# Antibody variants against a Polynucleobacter Rap1a domain protein

The target is a Rap1a immunity protein domain-containing protein from Polynucleobacter.

Target sequence: MITKSPLLLLLPLLIGTFASFNAWADLSIADYENKSKTQSTNTYLLGLSSGLNTANKALVNNKQVPLYCFPPYLKLSISDYREIIATGINEIADNPIKPNVDDILLKKLRKLYPCGYN

Starting antibody Fv, numbered sequentially along each chain: VH: EVQLVQSGAEVKKPGASVKVSCKASGYTFTDYLIHWVRQAPGQGLEWIGYIFPDSGYTTYRRKFQGRVTMTADTSTSTVYMELSSLRSEDTAVYYCARDRRPKEPSYGLAYWGQGTLVTVSS VL: DVQVTQSPSSLSASVGDRVTITCRSSQSLLFLSGRQLLSWYLHKPGKAPQLLIYEASKRASGVPDRFSGSGSGTDFTLTISSLQPEDFATYYCQQSVYPPHTFGQGTKVEIK

All structures and outcomes here are computed by a model rather than measured, so real binding may differ.

1. With heavy-chain R101L, predicted binding is essentially unchanged, and the starting design remains the current lead. Neither arginine nor leucine at this CDR-H3 position makes a lasting contact with the target, which may be why losing the charge matters little. Elsewhere, heavy-chain R62 comes to rest against target N118 and light-chain Y98 gains a hydrogen bond to target E91, without evident benefit.

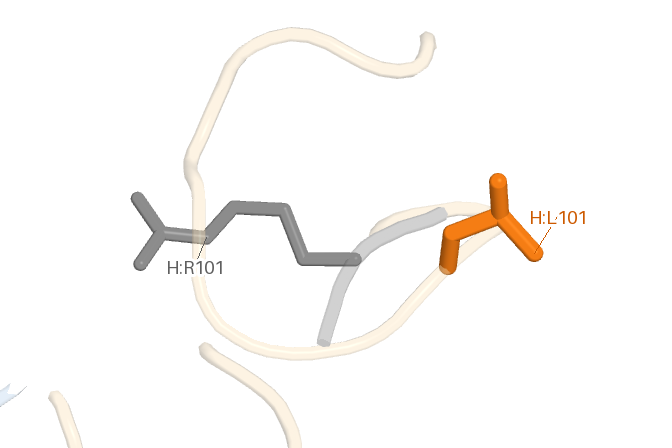
Heavy-chain R101L, with the old binder laid onto the new pose, the old side chain gray and the new one orange; target residues, blue in close-ups, are too distant to be drawn. Dashes in these pictures mark polar contacts in a single prediction; some don't hold up in repeat predictions, and the text doesn't count them.

2. Heavy-chain D54E+Y57W sends computed binding sharply up, and this variant becomes the current lead. Both positions lie in CDR-H2. D54 hydrogen-bonds to target Y73, whereas the longer glutamate finds no steady partner. Tryptophan keeps the tyrosine's packing against target P71 and P72 but gives up its hydrogen bond to the C69 backbone. Light-chain Y98 gains a hydrogen bond to target E91. These contacts do not explain so large a gain, and neither change can be credited alone.

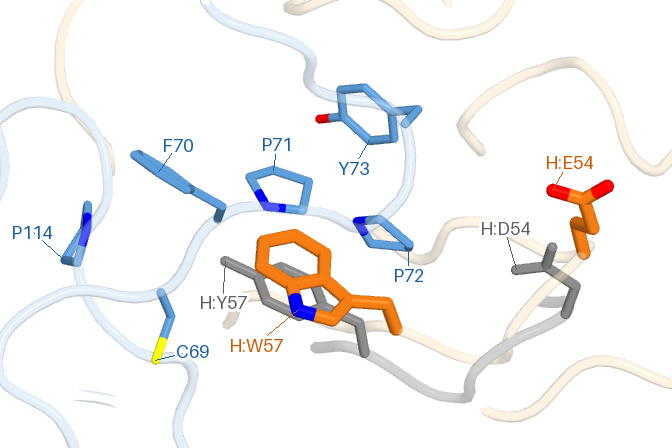
Heavy-chain D54E+Y57W beside target C69, P71, P72 and Y73.

3. Heavy-chain W57M+P105V is expected to hurt badly. Tryptophan covers target P71 and P72, while methionine reaches only P71. In CDR-H3, P105 lies against target Y73, and the valine meets P71 instead. Heavy-chain E54 now packs and hydrogen-bonds with target Y73, but heavy-chain T58 loses its hydrogen bond to target N118. Removing the proline may loosen CDR-H3, though the effects of the two changes cannot be separated.

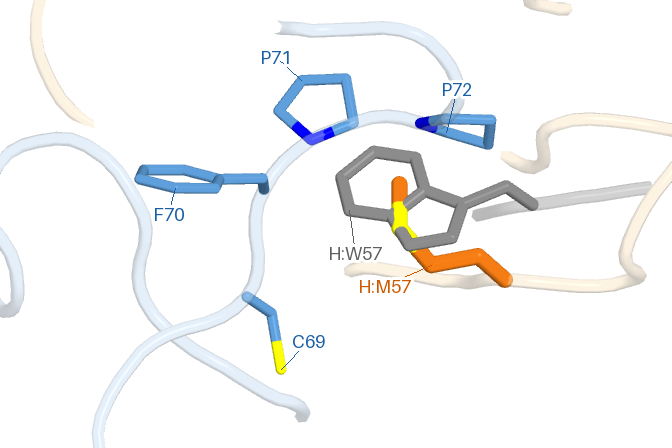
Heavy-chain W57M with target C69, F70, P71 and P72.

4. The light-chain P99Y variant is far less likely to bind, by the model. In the current lead, this CDR-L3 proline rests on target P114. The variant cannot be placed reliably on the target, so its contacts are unknown. A large, rigid aromatic ring may be more than this spot can accommodate.

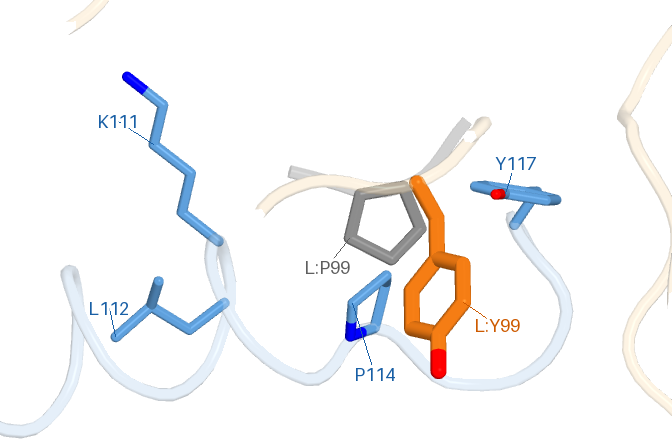
Light-chain P99Y near target K111, L112, P114 and Y117.

5. With heavy-chain W57Y + light-chain L30R, predicted binding is greatly reduced. W57 lies against target P71 and P72, while L30, in CDR-L1, has no regular partner on the target. The model settles on no clear binding arrangement for the variant, so contacts cannot tell us which change is responsible.

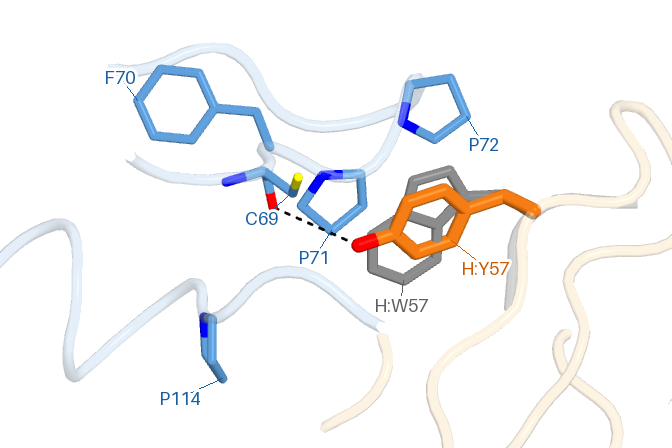
Heavy-chain W57Y with target C69, F70, P71, P72 and P114.

6. Heavy-chain F52R sends computed binding steeply down. This CDR-H2 phenylalanine sits against target P72 and Y73, whose rings suit a flat, nonpolar partner. With arginine, the antibody's placement becomes uncertain. A flexible, charged side chain is probably a poor substitute for that ring packing.

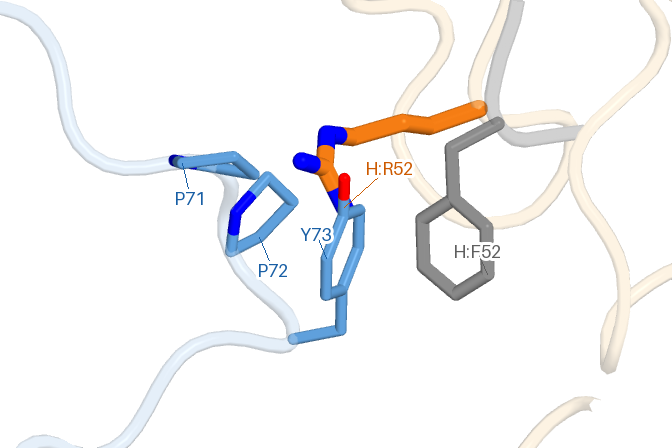
Heavy-chain F52R, laid onto the earlier design's pose, beside target P71, P72 and Y73.

7. Heavy-chain L33Y + light-chain S33R is expected to help, and both changes pass into the current lead. In CDR-L1, arginine keeps the serine's backbone hydrogen bond to target E83 and adds a salt bridge to D80. In CDR-H1, leucine's packing against target Y73 gives way to a tyrosine that only grazes P71 and P72. Heavy-chain E54 also gains packing and a hydrogen bond with target Y73, and light-chain L32 reaches target I84. A positive charge facing an acidic stretch of helix is a plausible contributor, but neither change is tested alone.

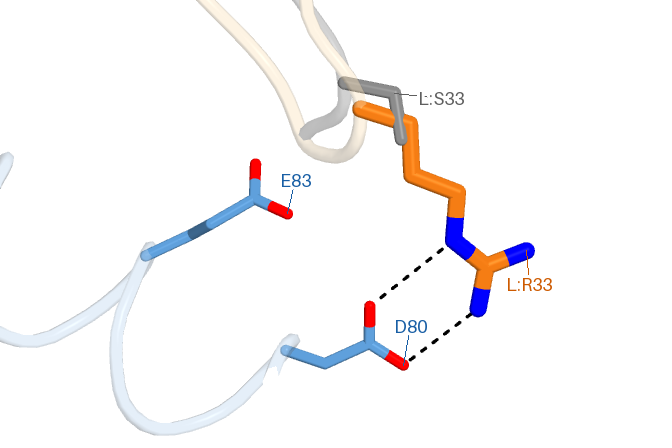
Light-chain S33R with target D80 and E83.

8. Light-chain Y98F reduces predicted binding. Phenylalanine preserves this CDR-L3 residue's packing against target K111 and L112, but loses the hydrogen bonds to E91 and K108. Because only a hydroxyl group is removed, the comparison is unusually clean: it suggests that these charged helical residues favor a polar tip on the ring.

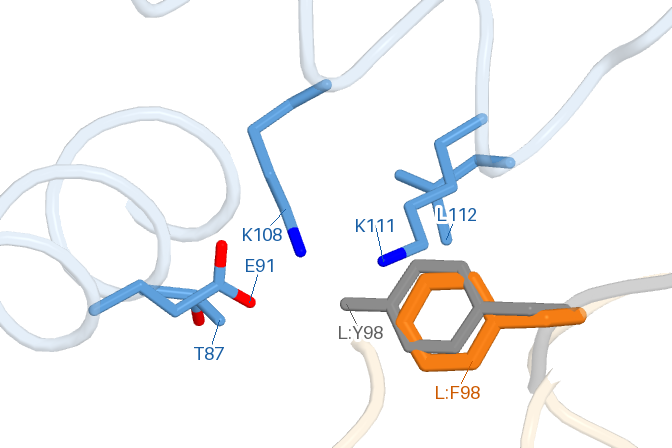
Light-chain Y98F among target T87, E91, K108, K111 and L112.

9. For heavy-chain F52Y + light-chain L32P, computed binding goes far down. Tyrosine meets target P72 and Y73 as phenylalanine does. In CDR-L1, however, leucine fits against target D80, E83 and I84, and proline merely brushes them. Heavy-chain W57 also loses contact with target F70. Proline's short reach and restricted backbone could account for the drop, although the tyrosine may share the cost.

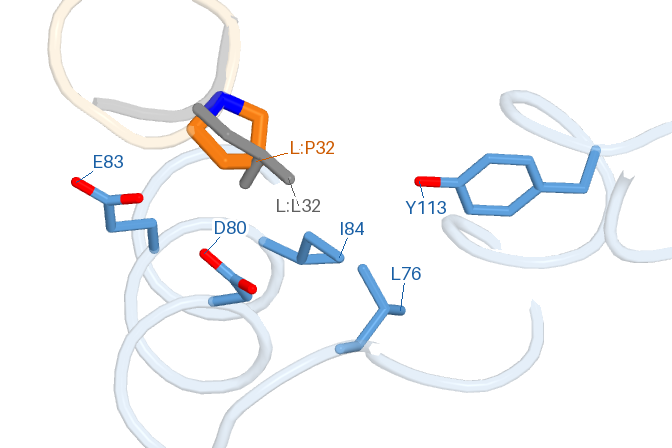
Light-chain L32P near target D80, E83 and I84.

10. Light-chain G34E+P99I makes the antibody much less likely to bind, by the model. G34, in CDR-L1, lightly touches target E83, and the glutamate holds no contact. Isoleucine keeps the proline's packing on target P114, while light-chain F31 loses target L112. Repulsion between the new glutamate and the acidic helix is a reasonable guess, but this pair alone cannot establish it.

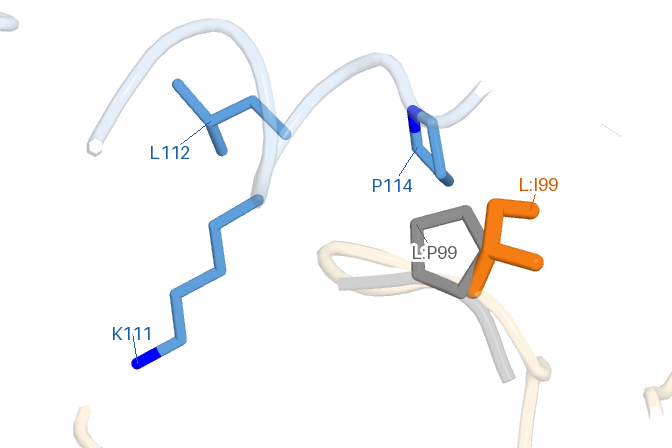
Light-chain P99I with target K111, L112 and P114.

11. Light-chain Y98W+P100S is expected to hurt severely. In the current lead, Y98 hydrogen-bonds to target E91 and K108 and leans on K111 and L112, while P100 has no consistent target contact. The variant has no dependable modelled position. Tryptophan is bulkier and lacks the hydroxyl, and serine may relax the shape of CDR-L3; either could be responsible.

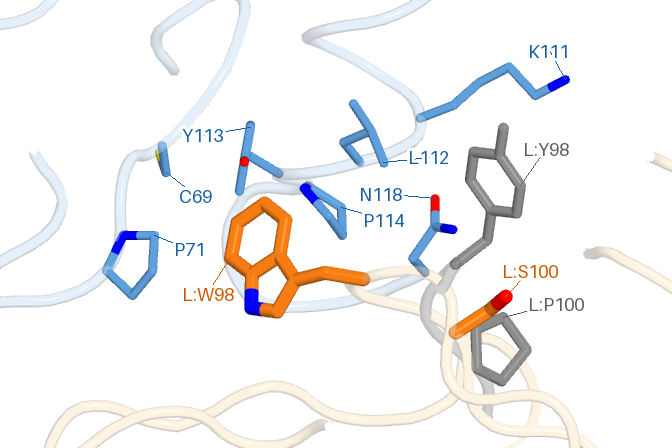
Light-chain Y98W+P100S, laid onto the earlier design's pose, near target K111, L112, P114 and N118.

12. Light-chain P99L leaves predicted binding about unchanged, so the current lead keeps its proline. Leucine also rests on target P114, although heavy-chain W57 loses its contacts with target C69 and F70. Proline therefore seems replaceable here by an aliphatic side chain. That points toward G34E as the problem in variant 10, with the caution that isoleucine branches closer to the backbone than leucine and may fit differently.

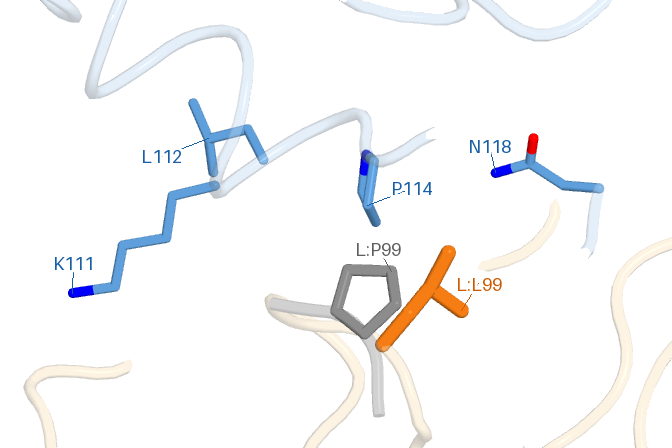
Light-chain P99L with target K111, L112, P114 and N118.

13. With heavy-chain W57I, computed binding stays about level, and the change is not kept. Tryptophan in the current lead spreads over target C69, F70, P71 and P72, whereas isoleucine makes no persistent contact. The contacts do not explain why this costs so little; tryptophan may contribute less than its broad footprint suggests.

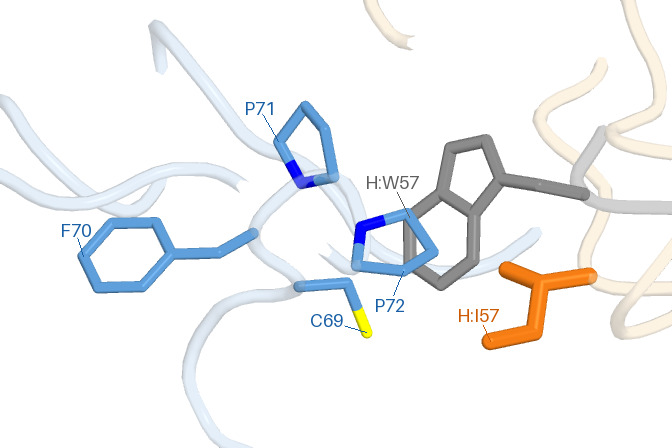
Heavy-chain W57I beside target C69, F70, P71 and P72.

14. Heavy-chain W57Y improves predicted binding and joins the current lead. Tyrosine, the starting residue, covers the same target stretch from C69 to P72 and adds a hydrogen bond to the C69 backbone, the likely source of its advantage. In hindsight, heavy-chain D54E may underlie the gain in variant 2, and light-chain L30R the loss in variant 5. Both inferences are tentative, because the surrounding sequence now differs.

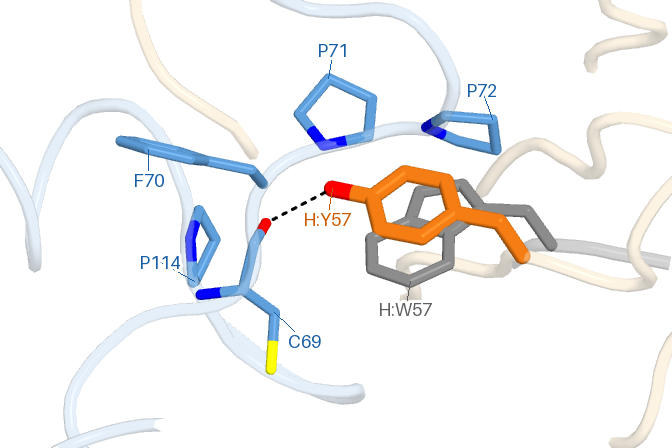
Heavy-chain W57Y alongside target C69, F70, P71, P72 and P114.

15. The variant with heavy-chain F52Y + light-chain G34S is less likely to bind, by the model. Tyrosine retains the packing against target P72 and Y73, and serine, like glycine, only skims target E83. Heavy-chain Y57 stops packing against target C69. These small differences do not clearly explain the decline or assign it to either change.

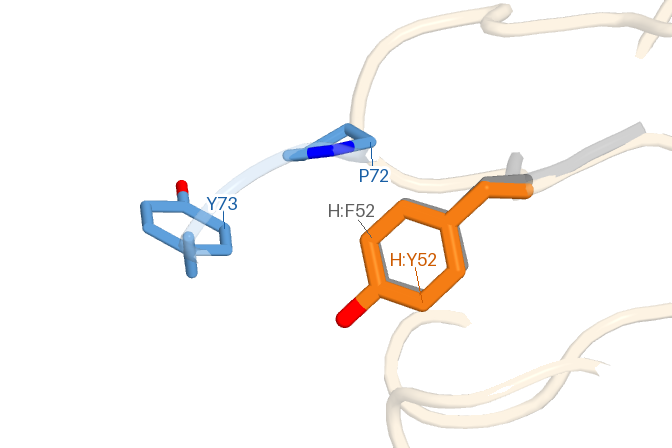
Heavy-chain F52Y with target P72 and Y73.

The best design overall is variant 14, whose predicted binding is far better than the start's and whose interface is modelled with confidence. It differs from the start by heavy-chain L33Y+D54E and light-chain S33R.

Final sequence: VH: EVQLVQSGAEVKKPGASVKVSCKASGYTFTDYYIHWVRQAPGQGLEWIGYIFPESGYTTYRRKFQGRVTMTADTSTSTVYMELSSLRSEDTAVYYCARDRRPKEPSYGLAYWGQGTLVTVSS VL: DVQVTQSPSSLSASVGDRVTITCRSSQSLLFLRGRQLLSWYLHKPGKAPQLLIYEASKRASGVPDRFSGSGSGTDFTLTISSLQPEDFATYYCQQSVYPPHTFGQGTKVEIK

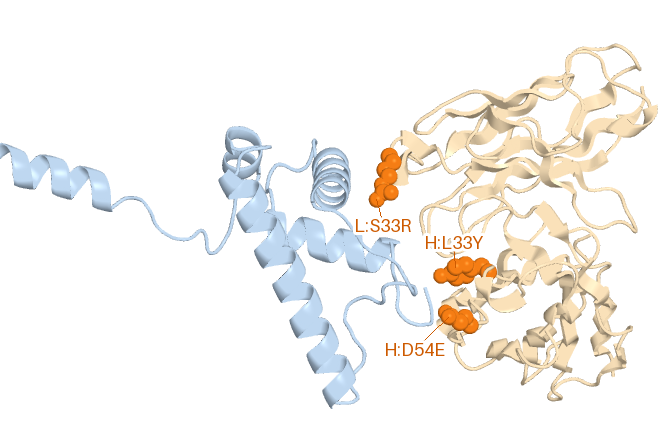
The final complex, with the target pale blue, the antibody pale orange and the side chains that differ from the start as orange spheres.

Along the target loop from C69 to Y73, the predictions favor aromatic heavy-chain residues: phenylalanine at 52 against P72 and Y73, and tyrosine at 57, which combines packing with a hydrogen bond to the target backbone. Heavy-chain E54, which hydrogen-bonds to target Y73, and heavy-chain Y33 belong to favored pairs, though neither is tested alone. Heavy-chain framework residues, including Y60, R62 and Q65, meet the target's tail from G116 to N118, but their preferences are untested.

Against the target's helices, the predictions favor light-chain tyrosine at 98, with its hydroxyl toward target E91 and K108. They also appear to favor light-chain leucine at 32 for packing and arginine at 33 opposite target D80. Light-chain 99 accepts proline or leucine against target P114.

The clearest changes to avoid are arginine at heavy-chain 52, tyrosine at light-chain 99 and loss of the hydroxyl at light-chain 98. Evidence from paired changes also counsels caution with tyrosine at heavy-chain 52 and, in the light chain, arginine at 30, proline at 32 or an acidic residue at 34.